Client: My target is CDP-6-deoxy-L-threo-D-glycero-4-hexulose-3-dehydrase reductase from Marinomonas, possibly just one domain of it.

Target sequence: MNMNNKRISLQQGTSEKHFPATEESILEVLIAHSVPIKHACQNGTCGICLTPLITGEIDYGSRQPRGLSDKEQAAGYFLPCIAKCKTDIRIGPPKVKVHR

Starting minibinder: GSYRYRRRVFREAIIYIRYLLRIYPSEELRRFYRWMLFIERNGLDPRDMEEAIDYYYELVRELQ

Modelled complex:
Amino acid sequence: MNMNNKRISLQQGTSEKHFPATEESILEVLIAHSVPIKHACQNGTCGICLTPLITGEIDYGSRQPRGLSDKEQAAGYFLPCIAKCKTDIRIGPPKVKVHR
Amino acid sequence: GSYRYRRRVFREAIIYIRYLLRIYPSEELRRFYRWMLFIERNGLDPRDMEEAIDYYYELVRELQ
């Protein structure tokens, strides 16, 4: 059994959506639930997927978040493409907006 | 061959994104440009190059 039993809560204005975390990256979970999120490299290099981490903790494992500056990390951002949940987390909307 | 042509496409994309970044600056364009430069400086790995070309075409289409 590969599920990790953590919960991802996405705050969107006054509403919140909830998704079960899995053994996949947080980005994969968001995509699987049709959450709009711009992404490109999927290896932590470009930072296009950057997203606010409101509460909780994430783990990059052995990956390096090269596309996340120290300033952005201090401001509460993380890279979903290489992150997994250590705890239940609450996140805000991705910083780079999907166009249309 | 086709790899040589794809490298040319990639490098032309860098030039065009640099131009777009000056006209329509955005967080997305800045990060994409930086990522393309990283790919080029790190040996132009074919898998990374092709993923960047795919992203480039989608990005340009969205901006039109």
């Amino acid at each position: 059994m590969n599920m990790n039993n953590k919960r991802i809560s996405l705050q969107q204005g006054t509403s919140e959506k909830h998704f079960p975390a899995t053994e996949e990256s947080i980005l994969e979970v968001l995509i699987a639930h049709s959450v709009p999120i711009k992404h490109a490299c999927q290896n932590g290099t470009c930072g296009i997927c950057l997203t606010p981490l409101i509460t909780g903790e994430i783990d990059y494992g052995s990956r390096q978040p090269r596309g996340l500056s120290d300033k952005e990390q201090a401001a509460g951002y993380f890279l979903p493409c290489i992150a997994k949940c250590k705890t239940d987390i609450r996140i805000g909307p991705p910083k780079v907006k999907v166009h249309r | 061959g086709s790899y040589r042509y794809r490298r040319r496409v990639f490098r032309e994309a860098i030039i065009y994104i640099r131009y777009l970044l000056r006209i329509y600056p955005s967080e997305e364009l800045r990060r994409f440009y930086r990522w393309m430069l990283f790919i080029e400086r790190n040996g132009l790995d074919p898998r990374d190059m092709e993923e960047a070309i795919d992203y480039y075409y989608e990005l340009v289409r969205e901006l039109q």

Consultant: Every structure and binding outcome we discuss is a computational prediction, not a measurement.

Client: What happens on changing the binder's arginine 41 to glutamate?

Consultant: The mutant scores level with the starting design, which remains the current lead. Neither side chain makes steady contact with the target from this spot on helix 2, which may be why reversing the charge matters little.

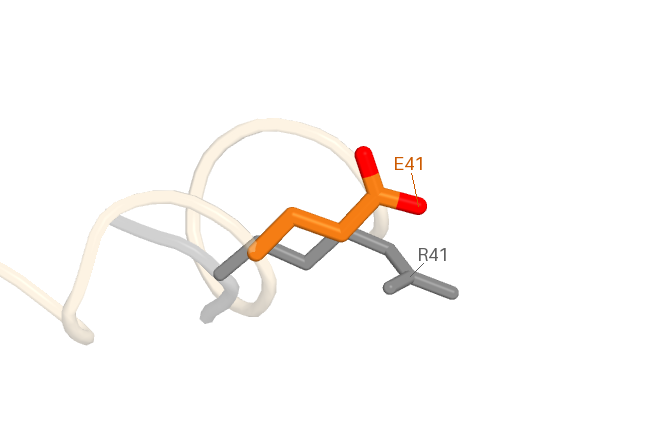
Arginine 41 to glutamate, with no target residue near enough to draw; close-ups show old side chains in gray, new ones in orange and target residues in blue. These views use one predicted model apiece and draw its polar contacts as dashes; the description keeps to bonds found in a majority of the models.

Client: And phenylalanine 38 to tyrosine, also on helix 2?

Consultant: Predicted binding is about the same, so Phe38 stays. Both rings rest against the target's Thr45, and the added hydroxyl finds no partner. The binder's Glu27 gains contact with the target's Lys95, to no evident benefit.

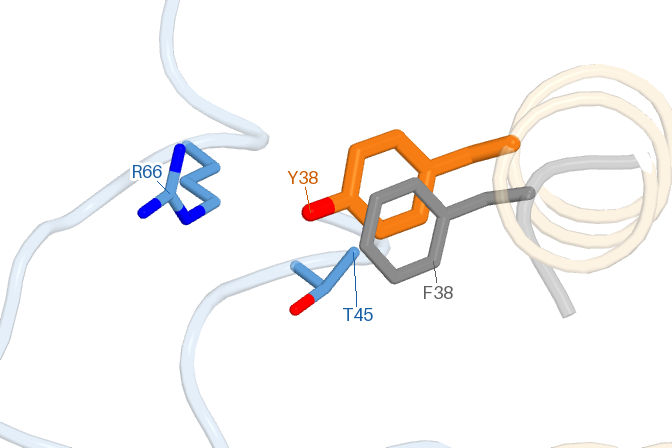
Phenylalanine 38 to tyrosine, with target Thr45 and Arg66.

Client: What about glutamate 62 to serine, on helix 3?

Consultant: That is expected to be a weaker binder, and we drop it. Glu62 forms a salt bridge with the target's Lys38, which a short, neutral serine cannot replace. The mutant has no reliably predicted placement on the target.

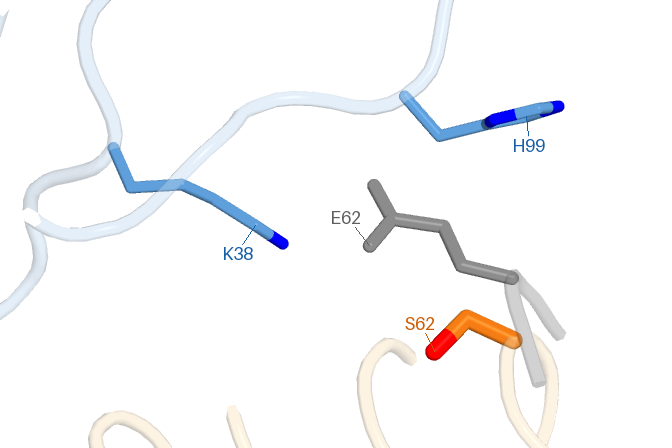
Glutamate 62 to serine, with target Lys38 and His99.

Client: How does phenylalanine 38 to leucine fare?

Consultant: It roughly ties with the current lead and isn't adopted. Leucine only grazes the target's Thr45, where the ring sat firmly, so loosening this contact seems tolerable.

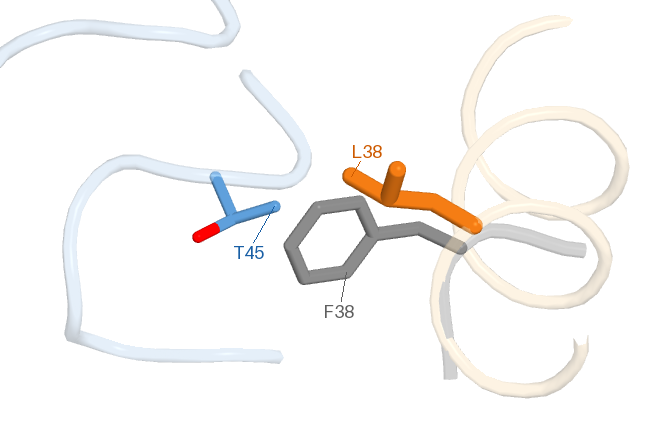
Phenylalanine 38 to leucine, with target Thr45.

Client: Suppose we change glutamate 62 to glutamine?

Consultant: The mutant scores below the current lead, and its docking is uncertain. Glutamine has glutamate's length without its charge. Together with serine, it suggests that the target's Lys38 wants a negative partner here, so we keep Glu62.

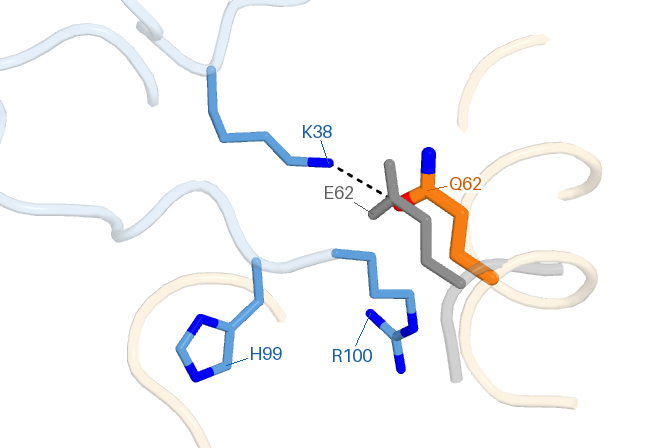
Glutamate 62 to glutamine, with target Lys38, His99 and Arg100.

Client: What does glutamate 51 to isoleucine do, on helix 3?

Consultant: It is expected to be a stronger binder and becomes the current lead. Glu51 brushed the target's Cys41, while isoleucine lightly touches both Ala40 and Cys41. A nonpolar side chain plausibly suits that patch better than a charge. The binder's Trp35 also gains a hydrogen bond to target Thr45, though Arg31 loses contact with target Gly47.

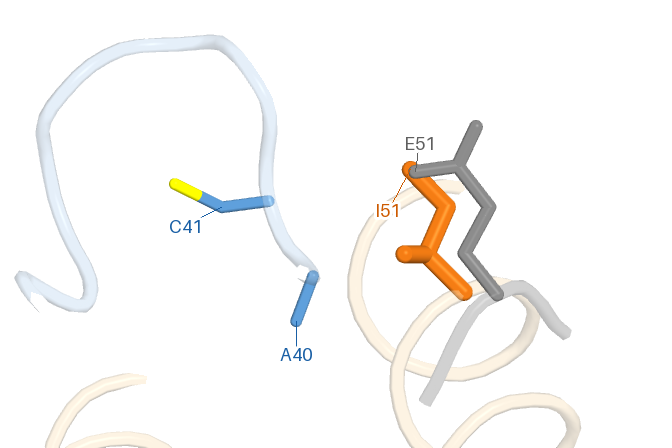
Glutamate 51 to isoleucine, with target Ala40 and Cys41.

Client: With Ile51 in place, what of glutamate 27 to asparagine, on helix 2?

Consultant: It scores below the current lead, so Glu27 stays. Glutamate lies against the target's Lys95 and Val96, though close to the like-charged Glu72. Asparagine removes that repulsion but hardly reaches Lys95. Losing the contact, or the attraction to lysine, may outweigh the relief.

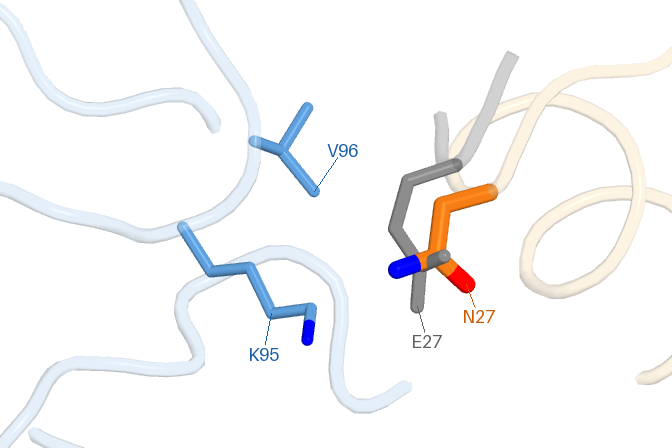
Glutamate 27 to asparagine, with target Lys95 and Val96.

Client: And phenylalanine 32 to valine, on the same helix?

Consultant: There is no real change in predicted binding, and we retain Phe32. Either residue just skims the target's Ile48, so the ring appears to contribute little there.

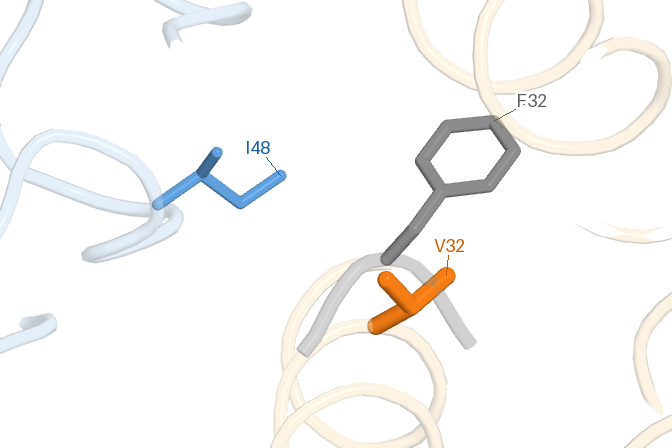
Phenylalanine 32 to valine, with target Ile48.

Client: How about phenylalanine 38 to isoleucine?

Consultant: This one scores above the current lead and replaces it. In the Ile51 design, Phe38 only brushed the target's Arg66, whereas isoleucine settles against Thr45. The binder's Arg31 regains target Gly47 and Tyr55 meets target Lys38, although Trp35 loses its hydrogen bond. Isoleucine's branching near the backbone may fit better than leucine or a ring, but leucine and tyrosine were tried before Ile51 arrived.

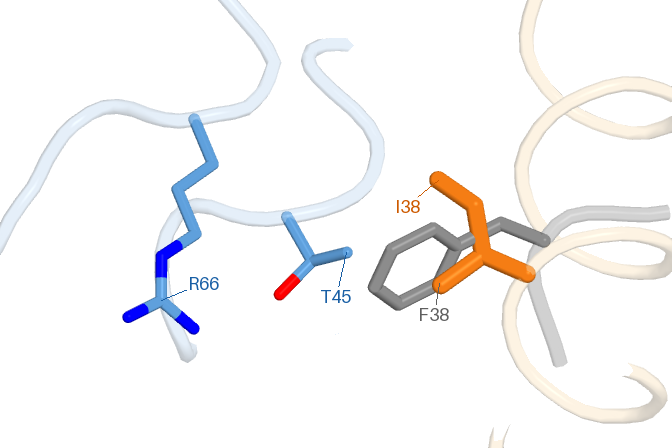
Phenylalanine 38 to isoleucine, with target Thr45 and Arg66.

Client: Carrying Ile38 and Ile51, what about glutamate 58 to tyrosine, on helix 3?

Consultant: The prediction is a weaker binder, so we leave it out. Glu58 had no lasting target contact. Tyrosine reaches the target's Lys38, but the binder's Tyr55 loses that same residue and Glu27 loses target Lys95. The new ring may simply displace useful contacts.

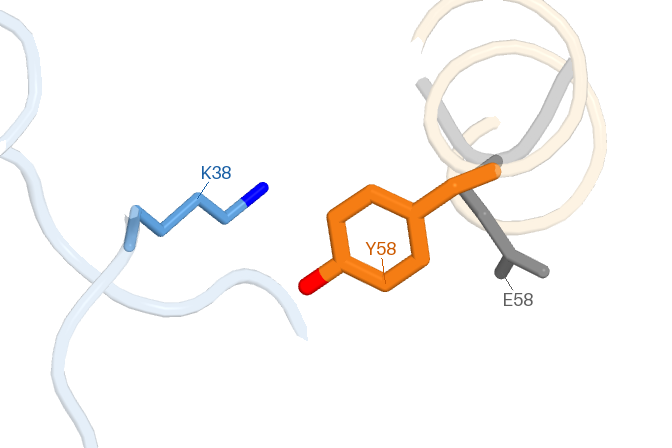
Glutamate 58 to tyrosine, with target Lys38.

Client: What comes of glutamate 27 to tyrosine?

Consultant: It scores below the current lead and is set aside. Glu27 touched the target's Lys95; tyrosine covers Leu50, Lys95 and Val96 and hydrogen bonds to Glu72. However, the binder's Arg31 leaves target Ile48 and Leu50 and bonds to the Cys46 backbone. That shift may be the cost, or, as with asparagine, the missing negative charge near Lys95.

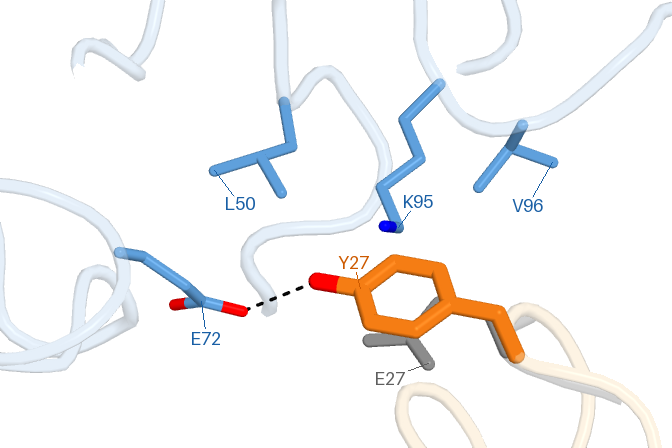
Glutamate 27 to tyrosine, with target Leu50, Glu72, Lys95 and Val96.

Client: And its neighbor, glutamate 28 to glutamine?

Consultant: That is expected to be a much weaker binder, so Glu28 remains. It forms a salt bridge with the target's Lys38 and lies against Val96. With glutamine, no dependable binding arrangement emerges. Since the shape hardly changes, the charge is probably what counts.

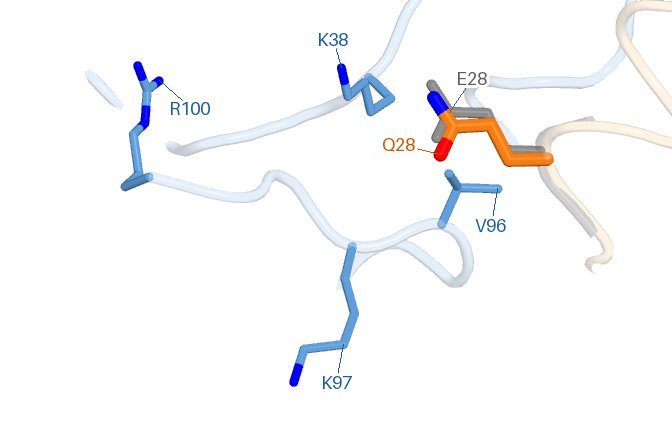
Glutamate 28 to glutamine, with target Lys38, Val96, Lys97 and Arg100.

Client: What if we combine asparagine 42 to aspartate, aspartate 45 to proline and glutamate 58 to leucine?

Consultant: The mutant scores above the current lead, and all three substitutions carry forward. None of the original residues held steady contact with the target. Now Asp42, on helix 2, forms a salt bridge with the target's Arg66, while Pro45 in the loop and Leu58 remain out of contact. The binder's Asp48 gains a hydrogen bond to target Asn43, although Arg41 now sits near the like-charged Arg66. The salt bridge is an appealing explanation, and proline may stiffen the loop, but no single substitution can be credited.

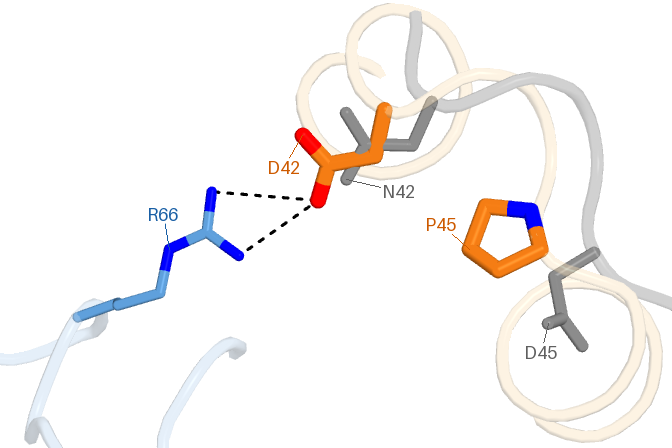
Asparagine 42 to aspartate and aspartate 45 to proline, with target Arg66.

Client: From there, how does tryptophan 35 to phenylalanine do?

Consultant: We expect a weaker binder and keep Trp35. From helix 2, tryptophan spans the target's Ala40, Cys41, Thr45 and Cys46. Phenylalanine holds the rest but loses Ala40, suggesting that these loop residues need the larger ring.

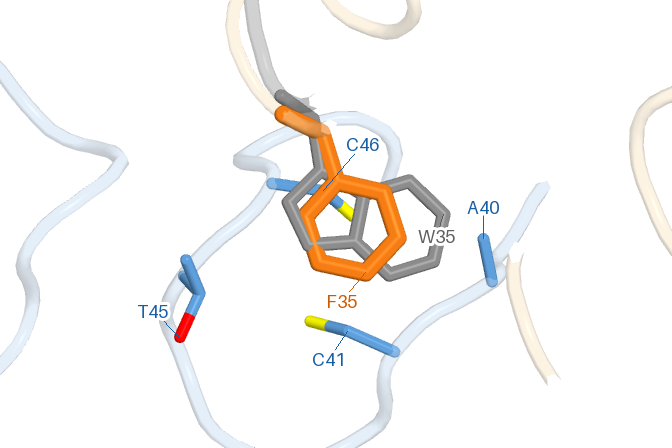
Tryptophan 35 to phenylalanine, with target Ala40, Cys41, Thr45 and Cys46.

Client: And tryptophan 35 to asparagine?

Consultant: It scores far below the current lead and is discarded. The binder can no longer be placed with confidence. A small polar side chain presumably leaves bare the largely nonpolar surface that tryptophan covered.

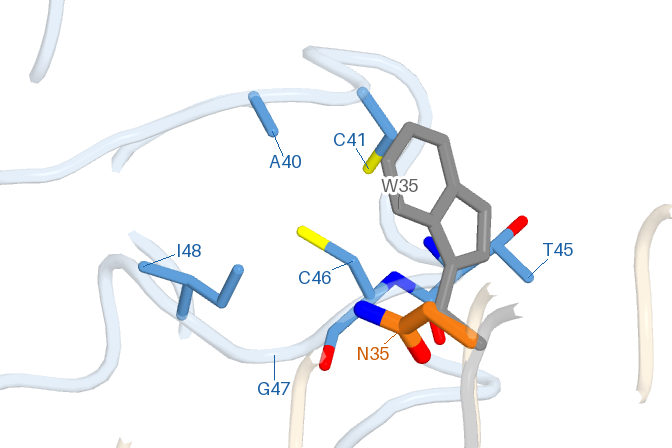
Tryptophan 35 to asparagine, overlaid on the earlier design's pose, with target Ala40, Cys41, Thr45, Cys46, Gly47 and Ile48.

Client: What about glutamate 28 to tyrosine, arginine 34 to lysine and isoleucine 51 to methionine together?

Consultant: A much weaker binder is expected, so none is kept. Tyr28 touches the target's Lys38, Ile48 and Val96 but cannot form the salt bridge. Lys34, on helix 2, loses arginine's faint contact with target Cys46 and Gly67, and Met51 leans on target Cys41. The missing charge at 28 fits the glutamine result, though the other substitutions may contribute.

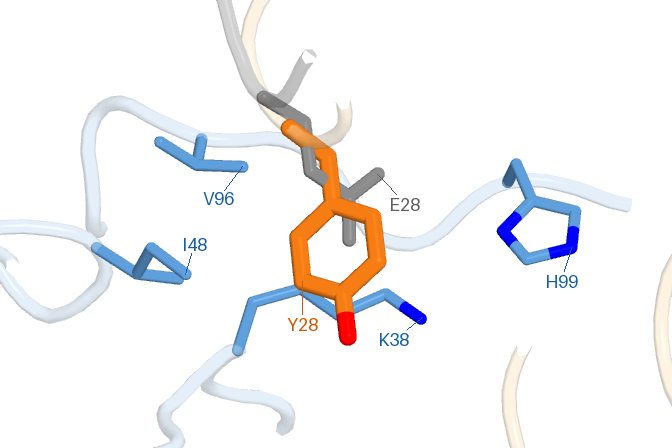
Glutamate 28 to tyrosine, with target Lys38, Ile48, Val96 and His99.

Client: And glutamate 28 to alanine with arginine 47 to methionine and tyrosine 55 to tryptophan?

Consultant: That combination scores far below the current lead, which stands. Its position on the target is unresolved, so the new contacts are unknown. On helix 3, Arg47 had grazed the target's Cys41 and Asn43, and Tyr55 lay against Ala40 and Ile48. Losing Glu28's salt bridge could be enough, which leaves methionine and tryptophan hard to judge.

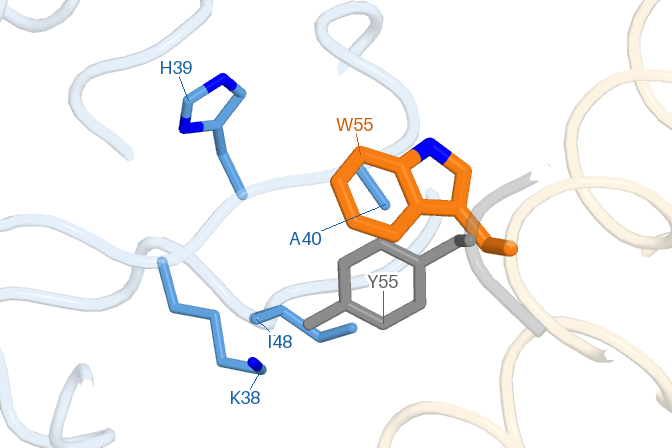
Tyrosine 55 to tryptophan, with target Lys38, His39, Ala40 and Ile48.

Client: What does tyrosine 55 to aspartate do by itself?

Consultant: It is expected to be a far weaker binder, so Tyr55 stays. Aspartate still touches the target's Ala40 but loses Ile48, and a small charged group probably suits that nonpolar patch poorly. The binder's Phe32 moves onto both residues, while Ile38 loses target Thr45 and Asp42 loses target Arg66, hinting that the binder shifts.

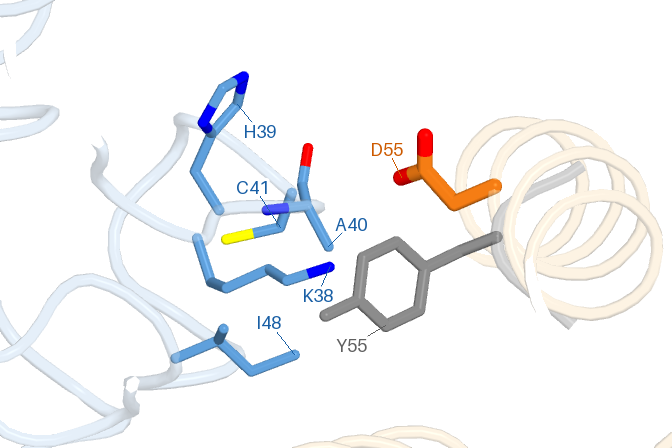
Tyrosine 55 to aspartate, with target Lys38, His39, Ala40, Cys41 and Ile48.

Client: How about glutamate 28 to isoleucine, arginine 31 to glutamate and arginine 47 to lysine?

Consultant: This mutant scores far below the current lead, with no trustworthy docked structure, and we drop it. Arg31, on helix 2, lay against the target's Ile48 and Leu50 and formed a salt bridge with Glu72, which glutamate would likely repel. Glu28's bridge is removed too, while lysine at 47 is a mild swap. Their separate effects can't be untangled.

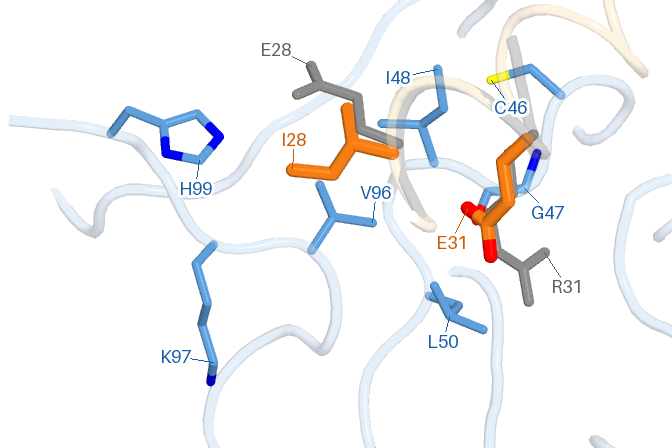
Arginine 31 to glutamate and glutamate 28 to isoleucine, overlaid on the earlier design's pose, with target Cys46, Gly47, Ile48, Leu50, Val96, Lys97 and His99.

Client: Which design is best overall?

Consultant: The one carrying Ile38, Asp42, Pro45, Ile51 and Leu58. It scores far above the starting design, with a confidently predicted interface.

Final sequence: GSYRYRRRVFREAIIYIRYLLRIYPSEELRRFYRWMLIIERDGLPPRDMEIAIDYYYLLVRELQ

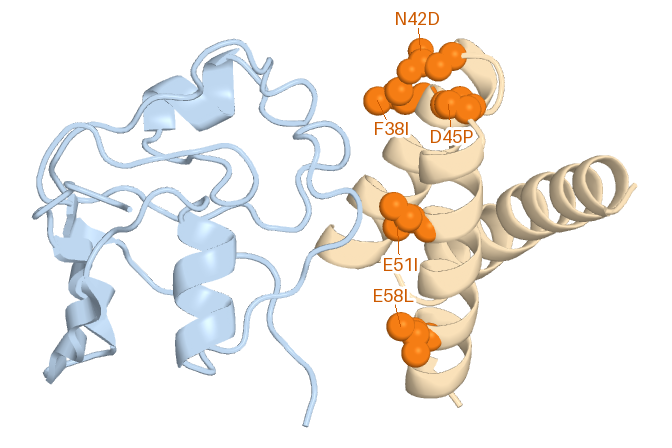
The whole final complex, with the target pale blue, the binder pale orange and side chains that differ from the start as orange spheres.

Client: So what does this target want from a binder?

Consultant: The predictions favor nonpolar cover for its loops, flanked by matched charges. On the binder, that means a large ring at Trp35 over the target's Ala40, Cys41, Thr45 and Cys46, and Tyr55 over Ala40 and Ile48. Isoleucine is favored at binder position 38, against target Thr45, and at 51, near Ala40 and Cys41.

The target's Lys38 prefers negative partners at both Glu28 and Glu62, and Glu27 is best kept beside target Lys95. The favored design also pairs Arg31 with target Glu72, Asp42 with target Arg66 and Asp48 with target Asn43, although none of those pairings was tested alone.

The predictions argue against neutralizing Glu28 or Glu62, shrinking Trp35, putting aspartate at 55, or adding tyrosine at 27 or 58, where new contacts come at the expense of existing ones.